Student: The target is a DUF4258 domain-containing protein from an Acidobacteriota bacterium.

Target sequence: MNVLNRIKLKISRGEYNFSDHSIYDKLEIYGLTTEDILNAVSTCESIIKQTNDVRGTRYVILGSTINGMPIEVVCRFYNEKIYFITIYDYE

Starting binder: NETEEEIEKRRRQIEFEVDLLEHQMILYKKLKKRIREEGGTERSEKKLEQIKSEIYRTKDKLERYPREYNLSKKLLRGIRSVLSELKELEKEMN

The predicted pose of the binder on its target:
């Protein structure tokens, strides 16, 4: 199973968390909710892998909010779950 | 007087701050390159300043963690690694 499908499967099973206060601050700045993050993951077709030998691997999901706003969602696997780290608008 | 569970949550949050800082630096470099090559706009320059501000906030969190958290050797190595890379980037951030 490719990594994007593994991430989507974790999300569908509720096996995810939001990492800390900073992602909620970002959601507020953009006028978004956690549902927009989940929509971006469930509908996305494109992902970027960021790997470092010392610090490990992260994934950047290139998706859209419920209302169609393009966003980057940064996440990683941690303890068998997906942790959402931050978001940015892109363009 | 934090419980062991709360301390572990703080350790995990520090790990995520390392991830966050690395991504912020990638975005900063990408946007700065785009502005240099294509010219900046008010919007893109504001975004660059926002990312720069976020970098400094994340740097501060990674430099100020409490010693009693007894971070793992692997995590400490990760923190030093990303802060070393940030030191190089700082030469062109100002």
């Amino acid at each position: 199973m490719n990594v994007l499908n593994r991430i989507k499967l974790k999300i569908s099973r509720g096996e995810y968390n939001f990492s800390d206060h900073s992602i909620y601050d970002k959601l507020e700045i953009y006028g978004l909710t956690t549902e927009d993050i989940l929509n971006a993951v469930s509908t996305c077709e494109s992902i970027i892998k960021q790997t470092n030998d010392v610090r490990g691997t992260r994934y950047v999901i290139l998706g859209s909010t419920i209302n169609g706003m393009p966003i980057e969602v940064v996440c990683r696997f941690y303890n068998e779950k997906i942790y959402f780290i931050t978001i940015y608008d892109y363009e | 007087n934090e419980t062991e569970e709360e301390i572990e949550k703080r350790r995990r949050q520090i790990e995520f701050e390392v991830d966050l800082l690395e991504h912020q630096m990638i975005l900063y470099k990408k946007l700065k390159k785009r502005i240099r090559e294509e010219g900046g706009t008010e919007r893109s320059e504001k975004k660059l300043e926002q990312i720069k501000s976020e970098i400094y906030r994340t740097k501060d969190k990674l430099e100020r963690y409490p010693r009693e958290y007894n971070l793992s050797k692997k995590l400490l190595r990760g923190i030093r690694s990303v802060l070393s890379e940030l030191k190089e980037l700082e030469k062109e951030m100002n």

Tutor: Every structure and binding outcome here is predicted, not measured.

Student: What happens with the binder swaps D19T, L27V and Q50M?

Tutor: On the binder's first helix, D19 forms salt bridges with target R58 and R76 and touches I85, while L27 rests on target Y88. Binder Q50, on the second helix, grazes target K26. The design is predicted to boost binding and becomes the current lead. T19 hydrogen-bonds to target R76, which also gains a salt bridge from binder E15, and V27 and M50 both meet target Y88. Nonpolar cover for that ring may help, though no swap can be credited alone.

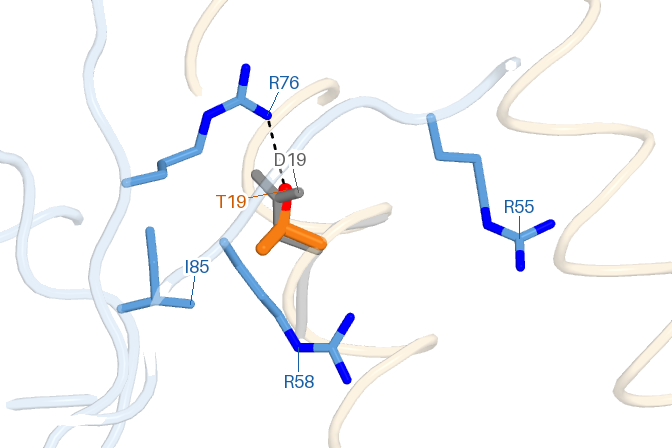
D19T is shown near target R55, R58, R76 and I85, with the old side chain gray, the new one orange and target residues blue. These views use one predicted model apiece and draw its polar contacts as dashes; the text follows the consensus of the predictions, so the two can differ.

Student: What about E8W, R34Q and G78K?

Tutor: E8 hydrogen-bonds to target Y78, R34 has no steady partner, and G78, on the third helix, brushes target V54 and R55. These swaps are predicted to diminish binding sharply. The binder sits differently, and none of the new residues holds a contact. Added bulk, or a lysine near positive target R55, may be responsible.

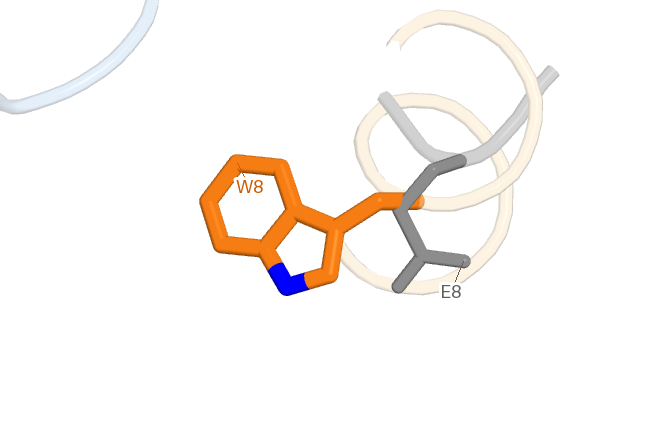
E8W is shown with the old binder laid onto the new pose.

Student: And K29G with K30R?

Tutor: Neither lysine keeps a steady hold on the target. The pair is predicted to boost binding, so both join the current lead. R30 forms a salt bridge with target E72, and binder R43 gains one with target E91, while G29 has no partner. Arginine's broad charged tip plausibly reaches E72 more easily than lysine's.

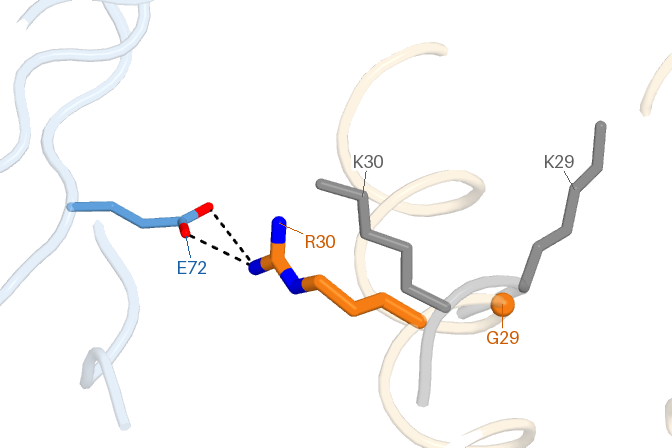
K30R and K29G are shown with target E72.

Student: How do E8P, K47F and M50R fare?

Tutor: E8 bonds to target Y78, K47 holds target D89 by both charge and backbone, and M50 now only skims target K26, Y30 and Y88. Predicted binding is greatly diminished, and no reliable pose emerges. Proline may disturb the helix, phenylalanine cannot form the salt bridge, and arginine may repel target K26.

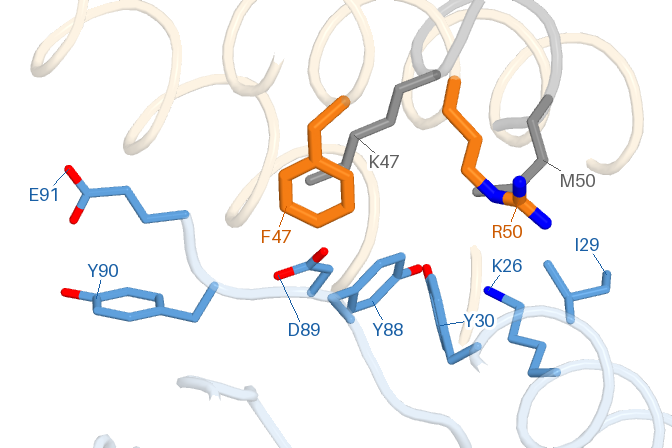
K47F and M50R appear near target K26, Y30, Y88 and D89.

Student: What comes of R34Y and M50F?

Tutor: R34 lightly touches target E91, and M50 skims target K26, Y30 and Y88. The design is predicted to diminish binding severely, leaving the binder's placement uncertain. Such faint contacts hardly explain that, though the two rings may not fit.

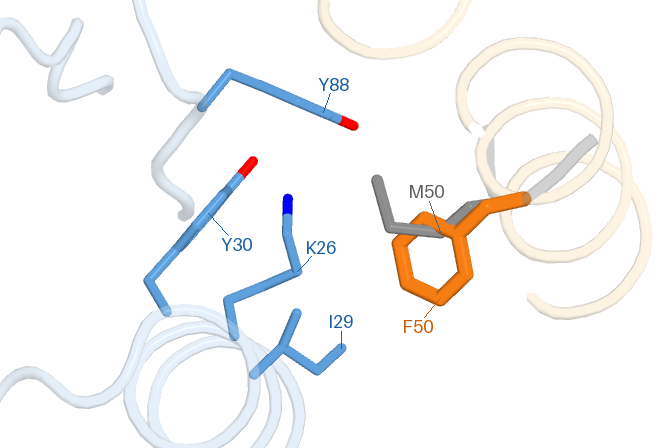
M50F is laid onto the earlier pose near target K26, I29, Y30 and Y88.

Student: What about R12Y, E22Q and G78N?

Tutor: R12 lies against target Y78 and Y83, E22 forms salt bridges with target R55 and R58, and G78 brushes target V54 and R55. Binding is predicted to diminish steeply. Y12 keeps both tyrosine contacts and bonds to target S19, and N78 grazes target R55. Q22 still touches R55 but loses both bridges, so the missing charge is a likely cost.

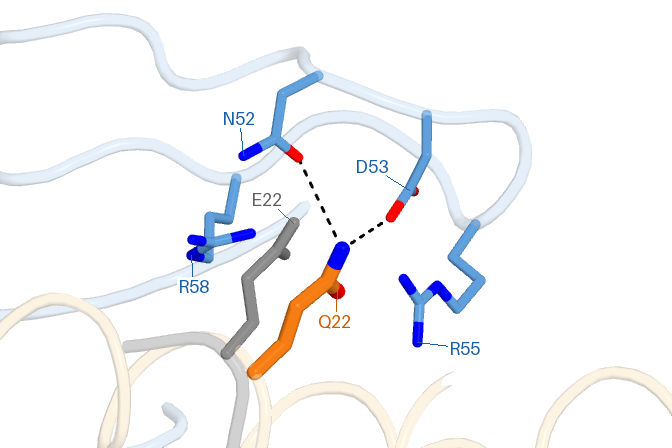
E22Q is shown among target N52, D53, R55 and R58.

Student: And H23L, E54P and G78Q?

Tutor: H23 hydrogen-bonds to target R58 and E72 and nestles against V60, V74 and Y88. E54 pairs with target K26 and bonds to Y88, while G78 brushes target V54 and R55. The swaps are predicted to diminish binding greatly, with no dependable pose. Lost polar bonds and a proline within the second helix could each contribute.

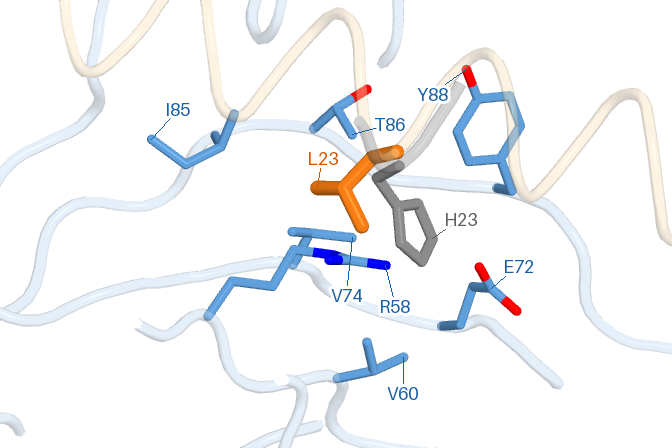
H23L is laid onto the earlier pose near target R58, V60, E72, V74 and Y88.

Student: What do E15D and H23F do?

Tutor: E15 bridges to target R76 and touches Y78, while H23 links target R58 and E72. Modelled binding diminishes markedly. The shorter D15 scarcely reaches target R76, and F23 touches target V60 and V74 without histidine's hydrogen bonds. Binder F16 also loses target R76, Y78 and Y83. Both reach and polar bonding probably matter here.

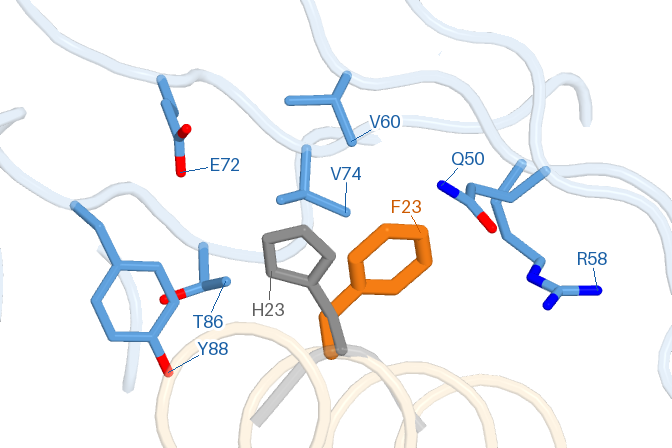
H23F appears among target R58, V60, E72, V74 and Y88.

Student: How about E15V with F16L?

Tutor: E15 contacts target R76 and Y78, and F16 covers those two plus target S19, Y83 and I85. This design is predicted to boost binding and takes over as the current lead. V15 retains both neighbors without the salt bridge, and L16 keeps all but Y78. Binder E8 gains a bond to target N79, and binder T19 now meets target I85. Compact nonpolar side chains may let the helix settle more snugly.

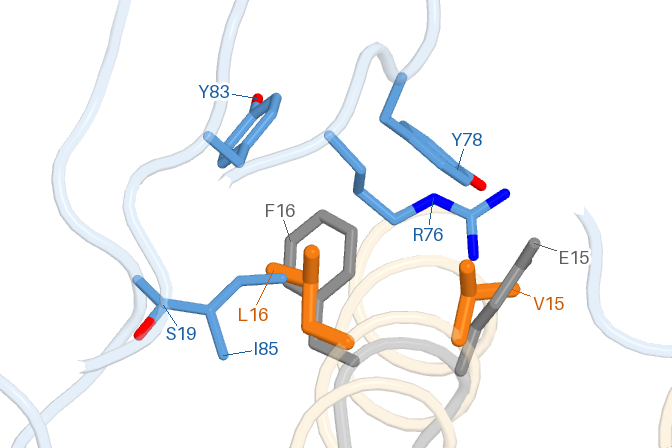
F16L and E15V are shown with target S19, R76, Y78, Y83 and I85.

Student: What follows from E17D, T19A and R34K?

Tutor: E17 sits near the like-charged target D20, T19 bonds to target R76 and touches R58 and I85, and R34 now bonds to target E91's backbone. The combination is predicted to diminish binding. D17 leaves the repulsion in place, A19 only grazes its neighbors, and K34 has no steady partner. The lost hydrogen bonds may explain the decline.

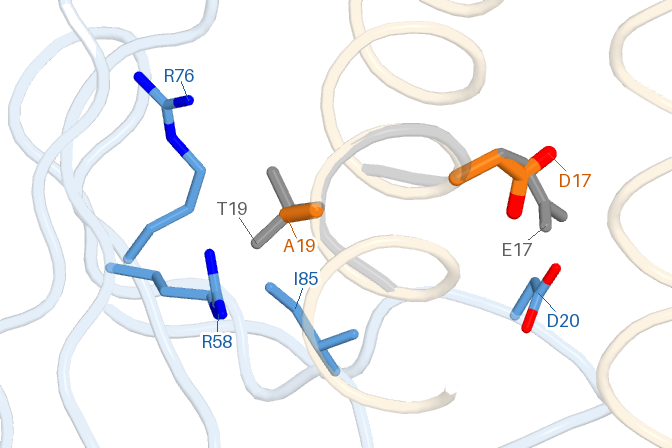
T19A and E17D appear beside target D20, R58, R76 and I85.

Student: And E22S, R30L and V82A?

Tutor: E22 pairs with target R55 and R58, R30 pairs with target E72, and V82 leans on target R55. Binding is expected to diminish sharply. S22 hydrogen-bonds with both arginines and A82 still touches R55, but L30 loses contact. Neutral hydrogen bonds seem a poor substitute for the lost salt bridges.

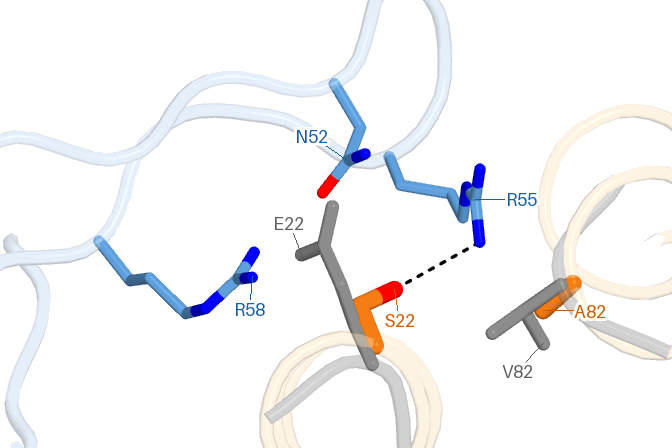
E22S and V82A are shown near target N52, R55 and R58.

Student: What about L16F and L20P?

Tutor: L16 touches target S19, R76, Y83 and I85, and L20 rests on target I85 and T86. The pair is predicted to diminish binding severely, and the binder cannot be placed reliably. Earlier leads tolerate F16, so a helix-breaking proline is the likelier cause.

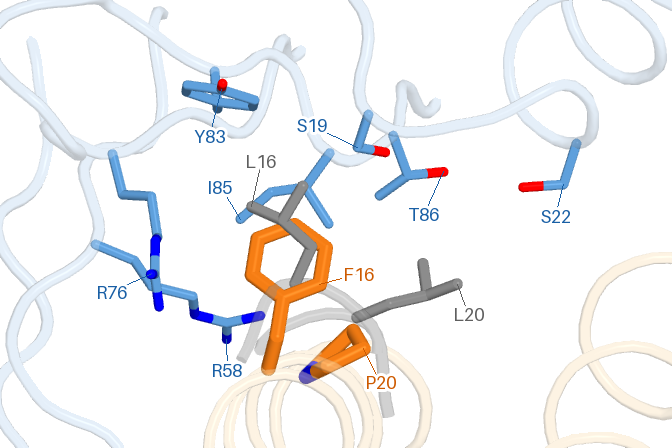
L16F and L20P appear with target S19, R76, Y83, I85 and T86.

Student: How do R12D and L16D turn out?

Tutor: R12 lies along target Y78 and Y83, with a backbone hydrogen bond involving Y78, and L16 covers the adjoining patch around target I85. Predicted binding diminishes greatly, with no trustworthy pose. Short, charged aspartates probably cover these rings and nonpolar surfaces poorly, even with target R76 nearby.

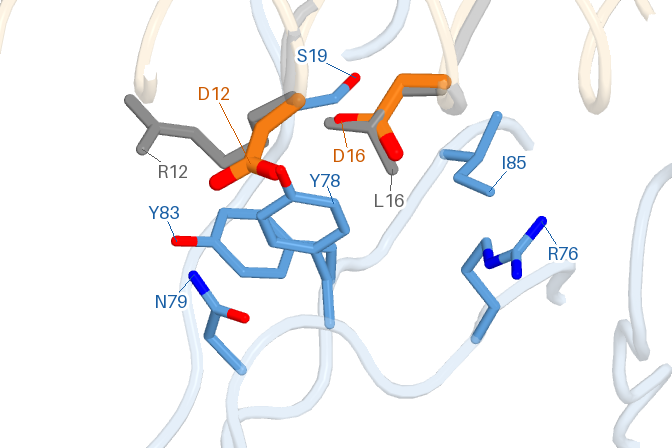
L16D and R12D are laid onto the earlier pose near target R76, Y78, Y83 and I85.

Student: What happens with E8Y and R34S?

Tutor: E8 hydrogen-bonds to target Y78 and N79, and R34 to target E91's backbone. These swaps are predicted to diminish binding steeply, and no convincing complex forms. An awkward ring at binder position 8, the loss of arginine's bond, or both could be responsible.

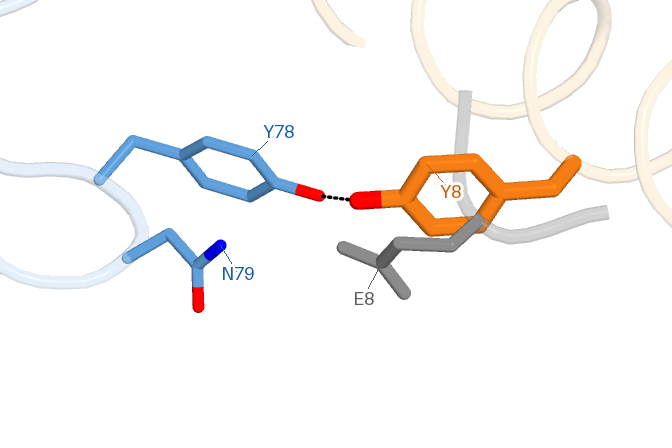
E8Y is shown beside target Y78 and N79.

Student: And Q13N, E22Y and E54I?

Tutor: Q13 grazes target D20, E22 holds target R55 and R58, and E54 holds target K26 and Y88. The design is predicted to diminish binding greatly. The binder shifts, leaving N13 faintly touching target G68 and P70, Y22 without a partner, and I54 against target K26, I29 and Y30. Removing both acids may unmoor the original pose.

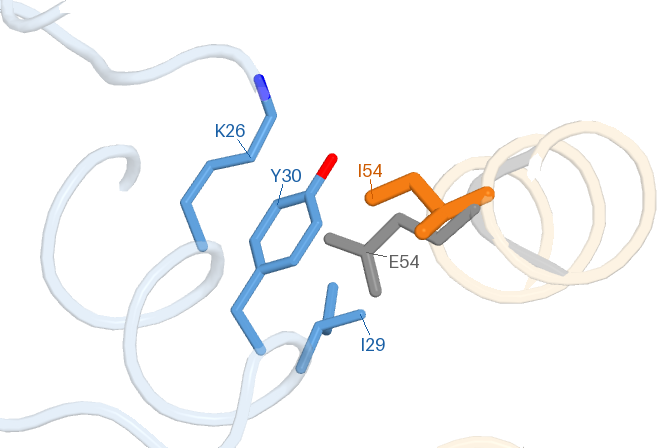
E54I appears near target K26, I29 and Y30, with the old binder laid onto the new pose.

Student: What about E8V and I26Y?

Tutor: E8 bonds to target Y78 and N79, while I26 just brushes target R58. Binding is predicted to stay about level, and the current lead stands. V8 has no steady contact, and Y26 only skims target I48, Q50 and R58. E8's bonds therefore look dispensable, unless the tyrosine offsets their loss.

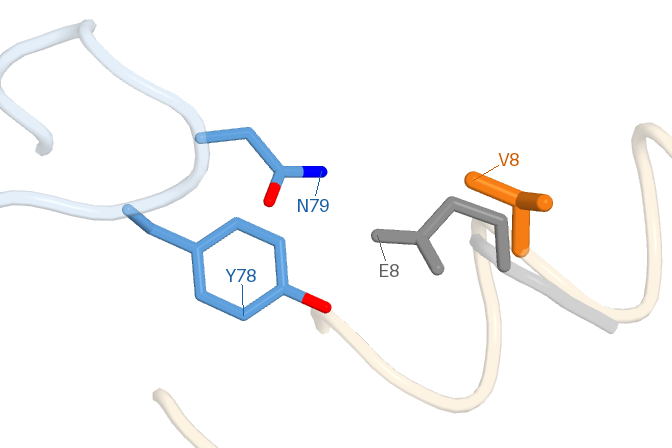
E8V is shown beside target Y78 and N79.

Student: Which design is best overall?

Tutor: The current lead, carrying D19T, L27V, Q50M, K29G, K30R, E15V and F16L. Together they are predicted to boost binding greatly over the start.

Final binder: NETEEEIEKRRRQIVLEVTLLEHQMIVYGRLKKRIREEGGTERSEKKLEMIKSEIYRTKDKLERYPREYNLSKKLLRGIRSVLSELKELEKEMN

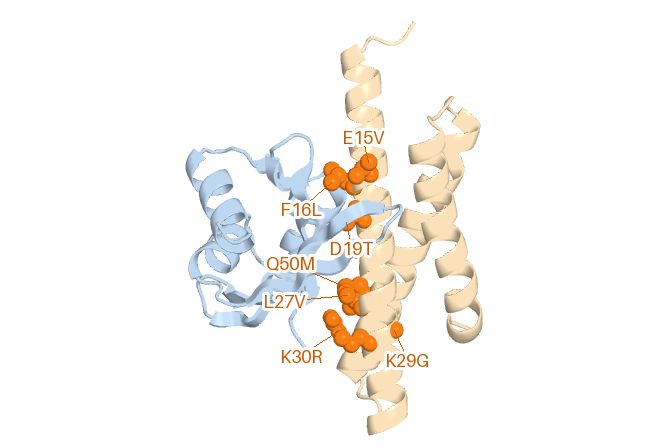
The final complex shows the target in pale blue, the binder in pale orange and side chains changed from the start as orange spheres.

Student: So what does this target want from a binder?

Tutor: The predictions favor a first helix lying across the target's strands. Compact nonpolar residues at binder positions 15, 16 and 20, alongside the long R12, cover target R76, Y78, Y83 and I85, while binder V27 and I51 meet target Y88. Binder positions 19 and 23 suit side chains that both pack and hydrogen-bond, as threonine and histidine do.

Around that core, they favor complementary charges: binder E22 and E85 at target R55, E22 also at target R58, binder R30 at target E72, binder K47 at target D89, and binder E54 at target K26. Binder R34 also seems worth keeping.

They disfavor prolines in these helices, aspartates at binder positions 12 and 16, a neutral residue at 22, and large rings at 8. Since the swaps come in groups, each preference for a single position remains an inference.